User: The target is the IIB subunit of a bacterial fructose-specific PTS system: MKKIVAITACPTGIAHTFMAAKALETAGKKLNYDIKVETQGATGIKNKITVQEIADADAVIFAVETKVREEERFKDKIIHKISVKEAIKNAEKAINDALAL

The starting minibinder is: NNLSEAEARRIVDENVQLFEDTLERILRELPGISDSTLIDVAIEFADYIEENIESEDVVRRIMKRAWNILMSILASR

Folding the sequences together gives this model.
Amino acid sequence: MKKIVAITACPTGIAHTFMAAKALETAGKKLNYDIKVETQGATGIKNKITVQEIADADAVIFAVETKVREEERFKDKIIHKISVKEAIKNAEKAINDALAL
Amino acid sequence: NNLSEAEARRIVDENVQLFEDTLERILRELPGISDSTLIDVAIEFADYIEENIESEDVVRRIMKRAWNILMSILASR
């Protein structure tokens, strides 16, 4: 089973950050992939991706409008970077594109 | 914020109802509206929620239910 990890982060607020996370989770389940989405907001990091999960990931997505906190965790991974709105509107495409890298 | 659970639940229910009523009205008035445009409406709803709700917990609860409503509507079309 393919393993996807993603980060969502948006300066406009947690509502859009969470919506992008739900869109990616919905798409990952529909595609029958294992997906974990970390959200980063003003109150901190939620659902934090572990070092082991990063190592095991077949794809990494940053769906972000701001700098990713603790980005160095991903220094050895190829990252598919998109906007928050793109993740909300085209999450399946985002996952498939990330897997093709 | 010192919201009781009962007050938080009331706020969640009210905003979820607002979202659902808004989508139902749009679908009635514009039956040919695209799925992409309905998603844009949900993005604007997220703007509204962010501007009006301070509690992160309440925001997450509203958006979870709103997302499920949107997905149900898109699946039925």
């Amino acid at each position: 089973m393919k393993k996807i990890v993603a980060i969502t982060a948006c300066p406009t607020g947690i509502a859009h950050t969470f919506m992008a996370a739900k869109a990616l989770e919905t798409a990952g389940k529909k595609l029958n992939y294992d997906i974990k989405v970390e959200t980063q907001g003003a109150t901190g990091i939620k659902n934090k991706i572990t070092v082991q999960e990063i190592a095991d990931a077949d794809a990494v997505i940053f769906a972000v409008e701001t700098k990713v906190r603790e980005e160095e965790r991903f220094k050895d991974k190829i990252i598919h970077k998109i906007s928050v709105k793109e993740a909300i509107k085209n999450a399946e495409k985002a996952i498939n594109d990330a897997l093709a890298l | 914020n010192n919201l009781s659970e009962a007050e938080a639940r009331r706020i969640v229910d009210e905003n979820v109802q607002l979202f659902e009523d808004t989508l139902e009205r749009i679908l009635r008035e514009l039956p040919g509206i695209s799925d992409s445009t309905l998603i844009d409406v949900a993005i604007e709803f997220a703007d509204y929620i962010e501007e009006n709700i301070e509690s992160e917990d309440v925001v997450r609860r509203i958006m979870k239910r709103a997302w499920n409503i949107l997905m149900s509507i898109l699946a039925s079309r």

Where do they meet?

Advisor: Binder helices 2 and 3 cover the target's helical stretch from I14 to T26, with target K85, I88 and K89 on one side and loop residues T43 and K46 on the other. All structures and binding outcomes here are computed predictions, not assay measurements.

User: What does I43Y/R60T/K64I do in the first trial?

Advisor: It scores below the start, which remains the working design. Binder I43 originally rests against target M19, K85, I88 and K89, while binder R60 and K64 both touch target F18. The variant cannot be placed reliably, and no single mutation can be blamed.

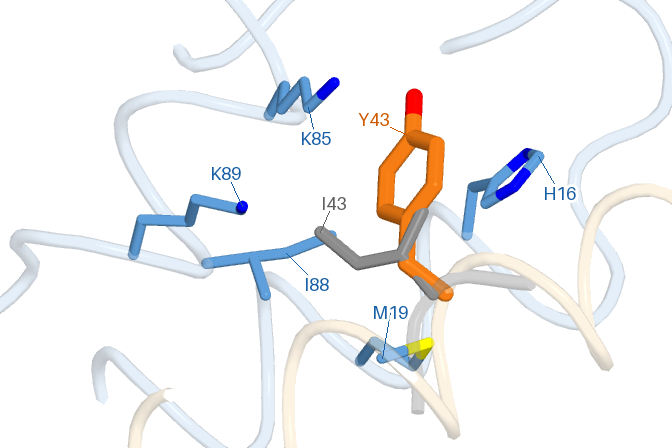
I43Y beside target H16, M19, K85, I88 and K89, with the old side chain gray, the new one orange and target residues blue. The close-ups each come from a single predicted structure, whose polar contacts are dashed; a bond that most other predictions lack is treated as absent in the text.

User: And E50W?

Advisor: Predicted binding is reduced. Binder E50, on helix 2, hydrogen-bonds to the backbone of target I14 and A15. The variant's pose is uncertain, but tryptophan has no carboxylate to accept those bonds, which may explain the loss.

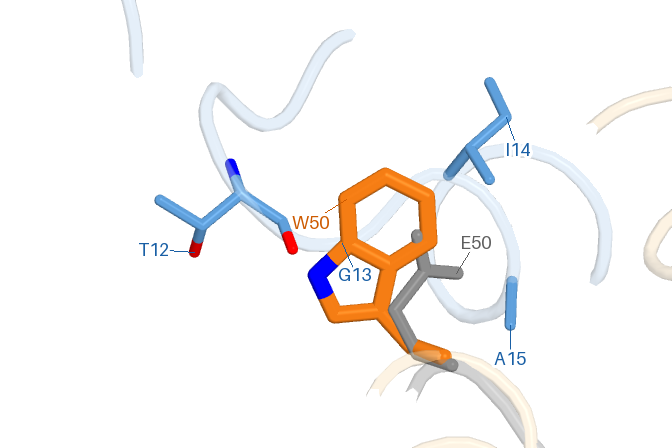
E50W beside target T12, G13, I14 and A15.

User: How does A46R fare?

Advisor: It comes out behind in the prediction. Binder A46 lies against target H16, and a long, charged arginine may not fit there, though no dependable pose confirms this.

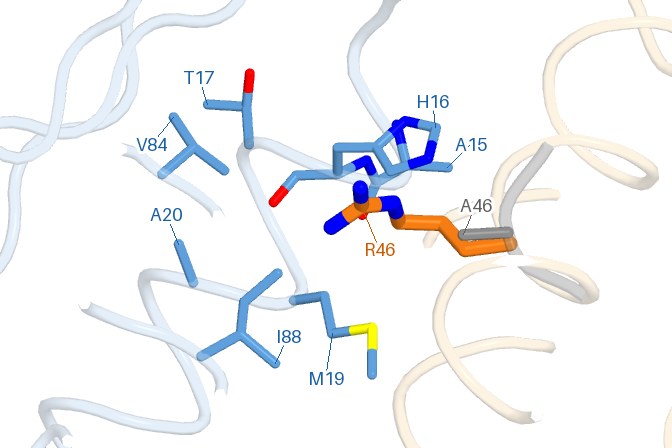
A46R laid onto the earlier design's pose, near target A15, H16 and M19.

User: What about W67Y?

Advisor: Computed binding goes down sharply. Binder W67, on helix 3, spreads over target M19, K22, A23 and T26 and hydrogen-bonds to T26. Tyrosine's contacts are unresolved, but its smaller ring probably cannot provide the same coverage and bond together.

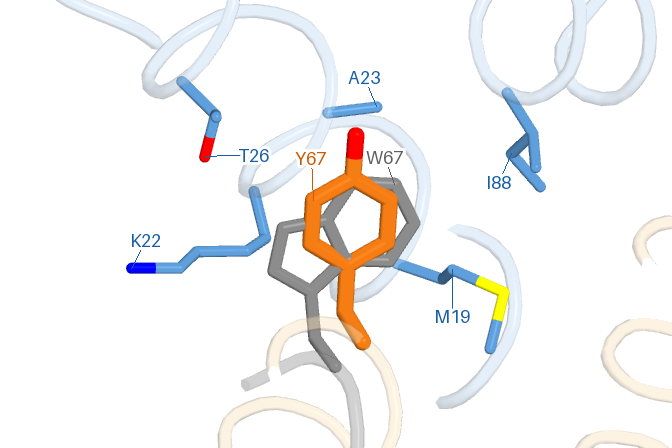
W67Y among target M19, K22, A23, T26 and I88.

User: What happens with I43V/E50L/R60F?

Advisor: It scores far below the working design, with no trustworthy pose. Leucine cannot reproduce binder E50's bonds to the target backbone, which is one plausible cost, but the other mutations also alter contact residues and their shares cannot be separated.

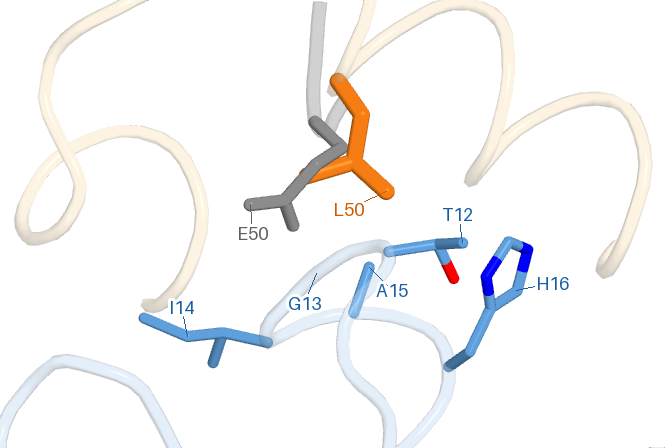
E50L beside target T12 through H16.

User: And R60E alone?

Advisor: Predicted binding is greatly improved, and R60E enters the working design. Binder R60 touches target I14, F18 and K46 and hydrogen-bonds to target T39. Glutamate gives up I14 and T39, keeps F18 and forms a salt bridge with K46. Replacing a positive charge beside that lysine with a negative one probably turns repulsion into attraction.

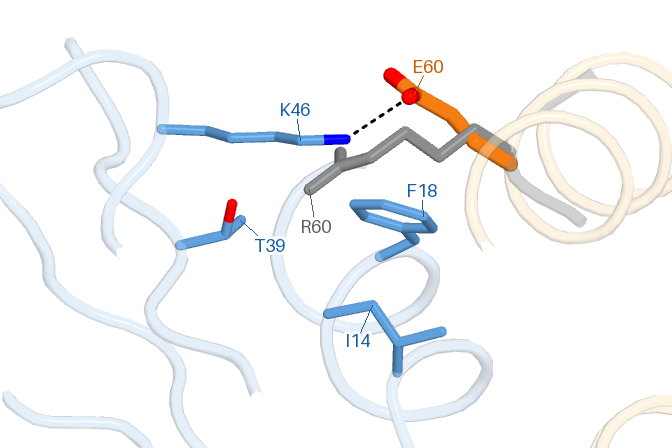
R60E with target I14, F18, T39 and K46.

User: What does I43R do on that background?

Advisor: The predicted effect is strongly negative. Binder I43 sits among target M19, I88, K85 and K89. Arginine would bring positive charge into a greasy patch flanked by lysines, a likely mismatch, although the variant has no reliable placement.

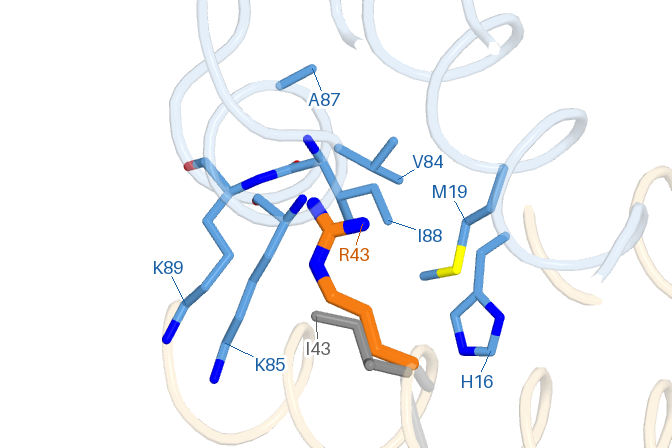
I43R laid onto the earlier design's pose, near target M19, K85, I88 and K89.

User: And I43V at the same position?

Advisor: It scores below the working design. Valine keeps the backbone hydrogen bond to target H16 and still touches target I88, but loses M19, K85 and K89. Binder A42 picks up target M19, while binder D47 stops resting against H16. Valine seems too short to fill the patch.

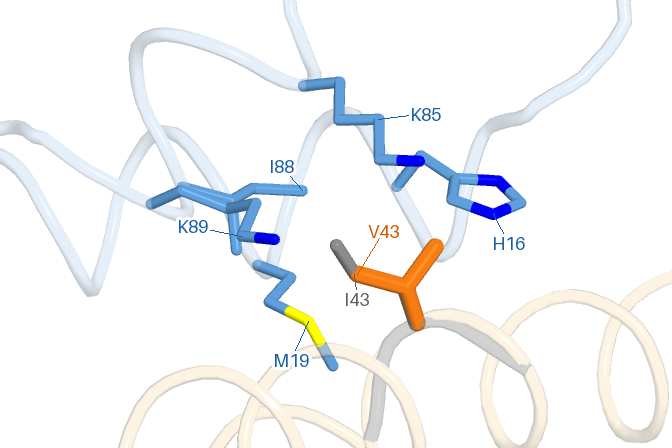
I43V with target H16, M19, K85, I88 and K89.

User: How about D40E/E56M/V59L?

Advisor: This trial comes out far behind in the prediction. Binder E40 keeps the salt bridge to target K89, but binder S36 loses its hydrogen bond to that lysine. Methionine drops binder E56's bond to target T43, and leucine at 59 keeps target A15 but loses I14. Any of these losses could contribute.

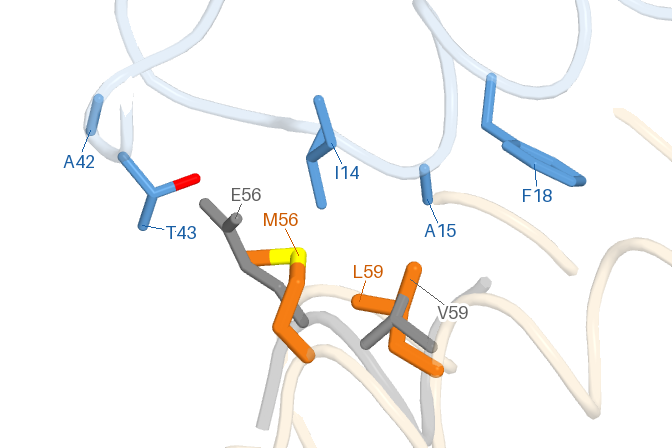
E56M and V59L with target I14, A15, F18, A42 and T43.

User: What does E50F give?

Advisor: Computed binding goes down. The ring lies against target T12 and G13, and the hydrogen bonds to the backbone of target I14 and A15 disappear. As with tryptophan, added bulk appears a poor exchange for a hydrogen-bond acceptor.

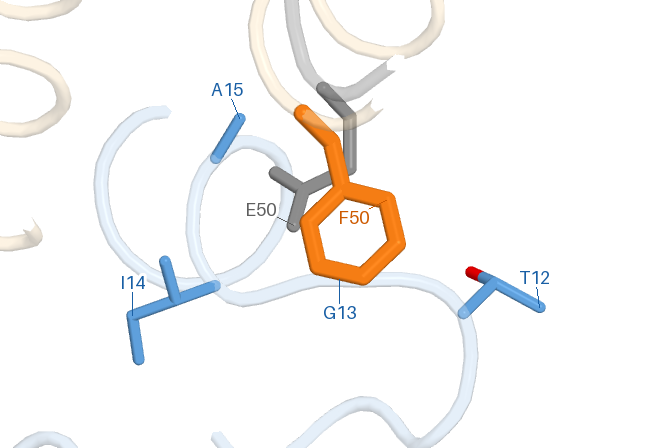
E50F beside target T12, G13, I14 and A15.

User: And W67D?

Advisor: Predicted binding is greatly reduced. Aspartate still touches target M19 and K22, but loses A23 and the hydrogen bond to T26. Together with the tyrosine trial, this suggests that the surface suits the broad indole ring and its NH donor.

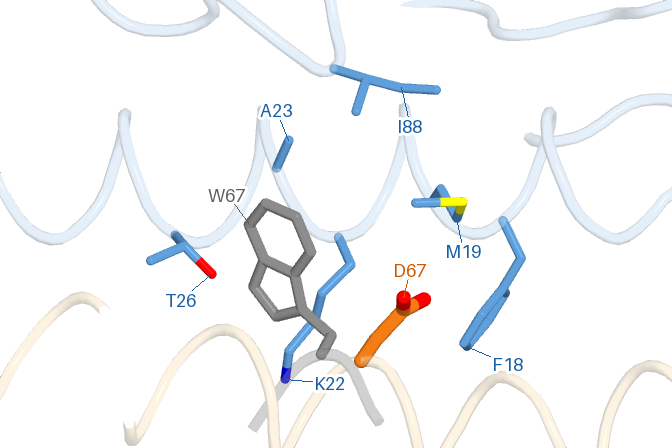
W67D near target M19, K22, A23 and T26.

User: What is the effect of A46I?

Advisor: It scores far below the working design and yields no convincing pose. Both a charged and a hydrophobic replacement now fall behind alanine, so space between binder position 46 and target H16 is probably tight.

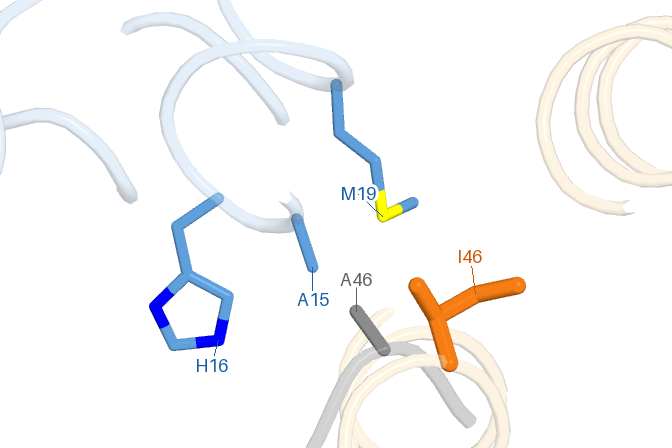
A46I with target A15, H16 and M19.

User: What about M71S?

Advisor: Predicted binding is essentially unchanged, and the working design keeps M71. The methionine rests on target T26, whereas serine only grazes it, so this contact seems to matter little. Target M19 also trades binder I43 for binder A42 as a partner.

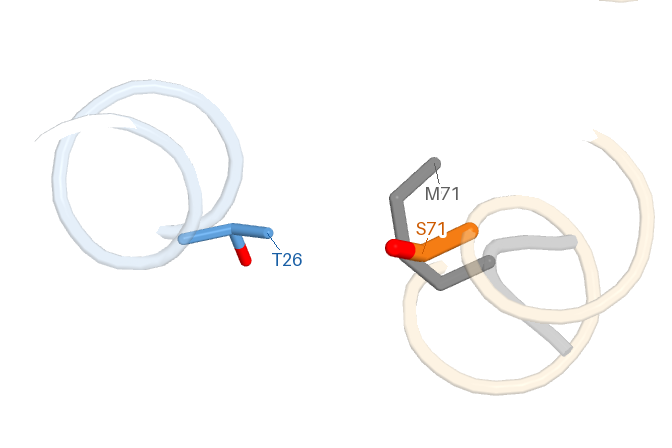
M71S beside target T26.

User: How does E50D fare?

Advisor: Computed binding goes up, and E50D joins the working design. Aspartate keeps the bonds to the backbone of target I14 and A15 and adds one to target H16. Binder I49 now touches target A15, and binder E60 lies against target K46. Backbone NH groups at the start of a helix welcome a carboxylate, and the shorter side chain may allow a closer fit.

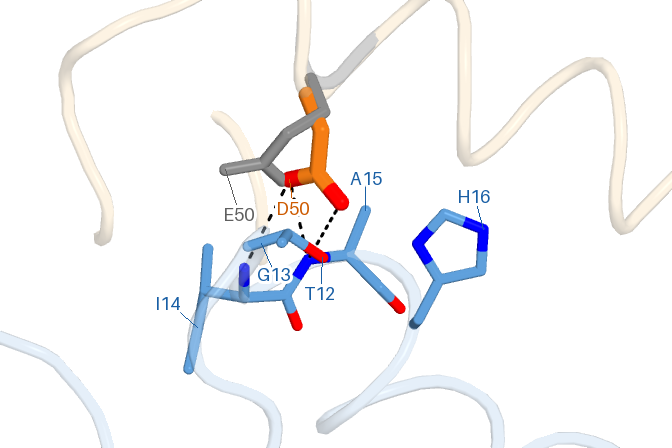
E50D beside target T12 through H16.

User: What does A42V/I43Y/K64Y do from there?

Advisor: The predicted effect is negative. Binder V42 settles against target M19, and binder Y64 adds target K22 to its F18 contact. However, binder Y43 trades target M19 and K89 for H16, and binder M63 loses M19. Disturbed packing around that methionine may outweigh the gains, though no mutation is isolated.

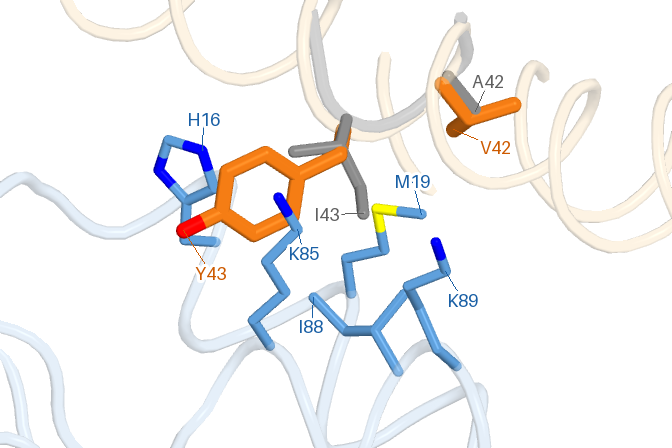
I43Y and A42V with target H16, M19, K85, I88 and K89.

User: And A42Y by itself?

Advisor: It comes out far behind in the prediction. Binder A42 only brushes target M19, while tyrosine presses against it. New contacts appear elsewhere, but binder M63 loses target M19, binder I43 loses target K85, and binder E60 loses its packing against target K46. The large ring may push the interface out of its earlier fit.

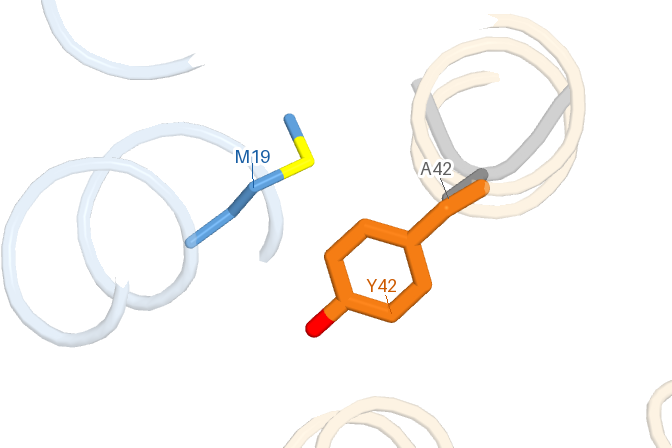
A42Y beside target M19.

User: What happens with E56L?

Advisor: Predicted binding is reduced. Binder E56 hydrogen-bonds to target T43 and to the backbone of target A42 and T43, whereas leucine only touches target I14. Losing the polar hold on this loop probably costs more than is gained elsewhere, including a salt bridge from binder D40 to target K85.

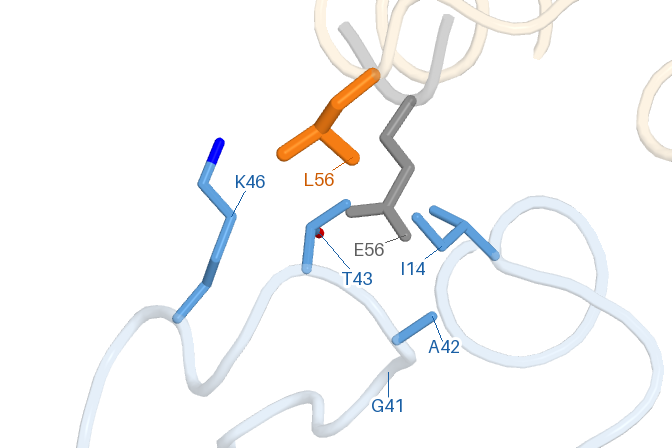
E56L with target I14, G41, A42, T43 and K46.

User: How about A42G/V59I/K64E?

Advisor: It scores above the working design, and all three mutations are carried forward. Binder E64 keeps target F18 and gains a salt bridge to target K22. Binder I59 touches target I14 and A15 as valine does, and binder G42 still only skims target M19. Binder D50 also gains a bond to the backbone of target H16, and binder E56 a salt bridge to target K46. The charge reversal is a plausible contributor, but this trial cannot single it out.

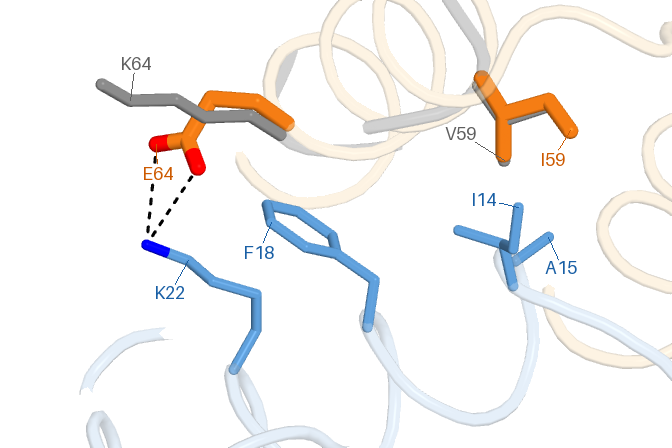
V59I and K64E with target I14, A15, F18 and K22.

User: And D40P?

Advisor: Computed binding goes down steeply, so D40 stays. Its salt bridge to target K89 vanishes, proline makes no lasting contact, and binder S36 loses its bond to the same lysine. Proline may also distort helix 2.

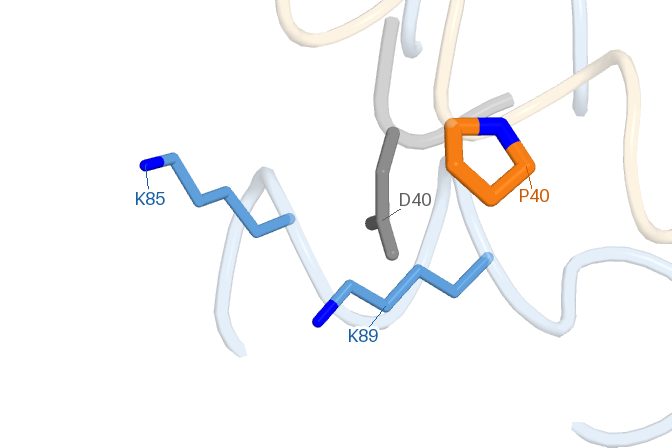
D40P near target K85 and K89.

User: Which design is best overall, and what does this target want?

Advisor: The best carries A42G/E50D/V59I/R60E/K64E and scores far above the start, with a confidently predicted interface: NNLSEAEARRIVDENVQLFEDTLERILRELPGISDSTLIDVGIEFADYIDENIESEDVIERIMERAWNILMSILASR

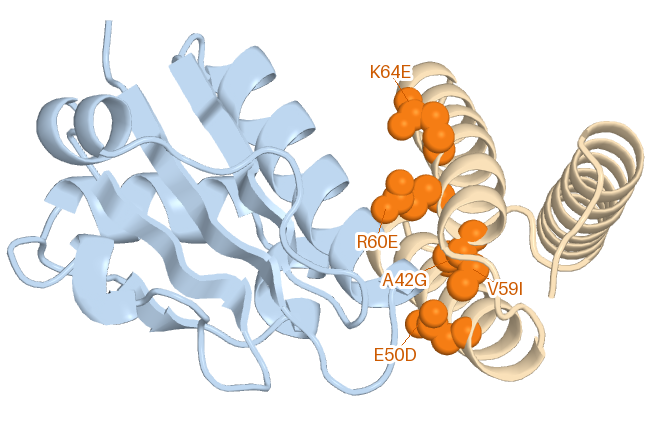
The final complex, with the target pale blue, the binder pale orange and side chains that differ from the start as orange spheres.

The predictions favor a hydrophobic center bordered by acidic side chains. In the center, binder I43 fills the patch at target M19 and I88, binder I59 and M63 cover target I14, A15 and F18, and binder W67 spans target M19 to T26. Binder positions 42 and 46 do best small.

Around that center, binder D50 accepts hydrogen bonds from the backbone of target I14 to H16. Binder E56 holds target T43 and joins binder E60 in pairing with target K46. Binder E64 meets target K22, and binder S36 and D40 hold target K89.

The predictions argue against arginine near the target's lysines, bulk at binder positions 42 and 46, hydrophobic replacements for the acids at 50 and 56, smaller side chains at 43 and 67, and proline at 40.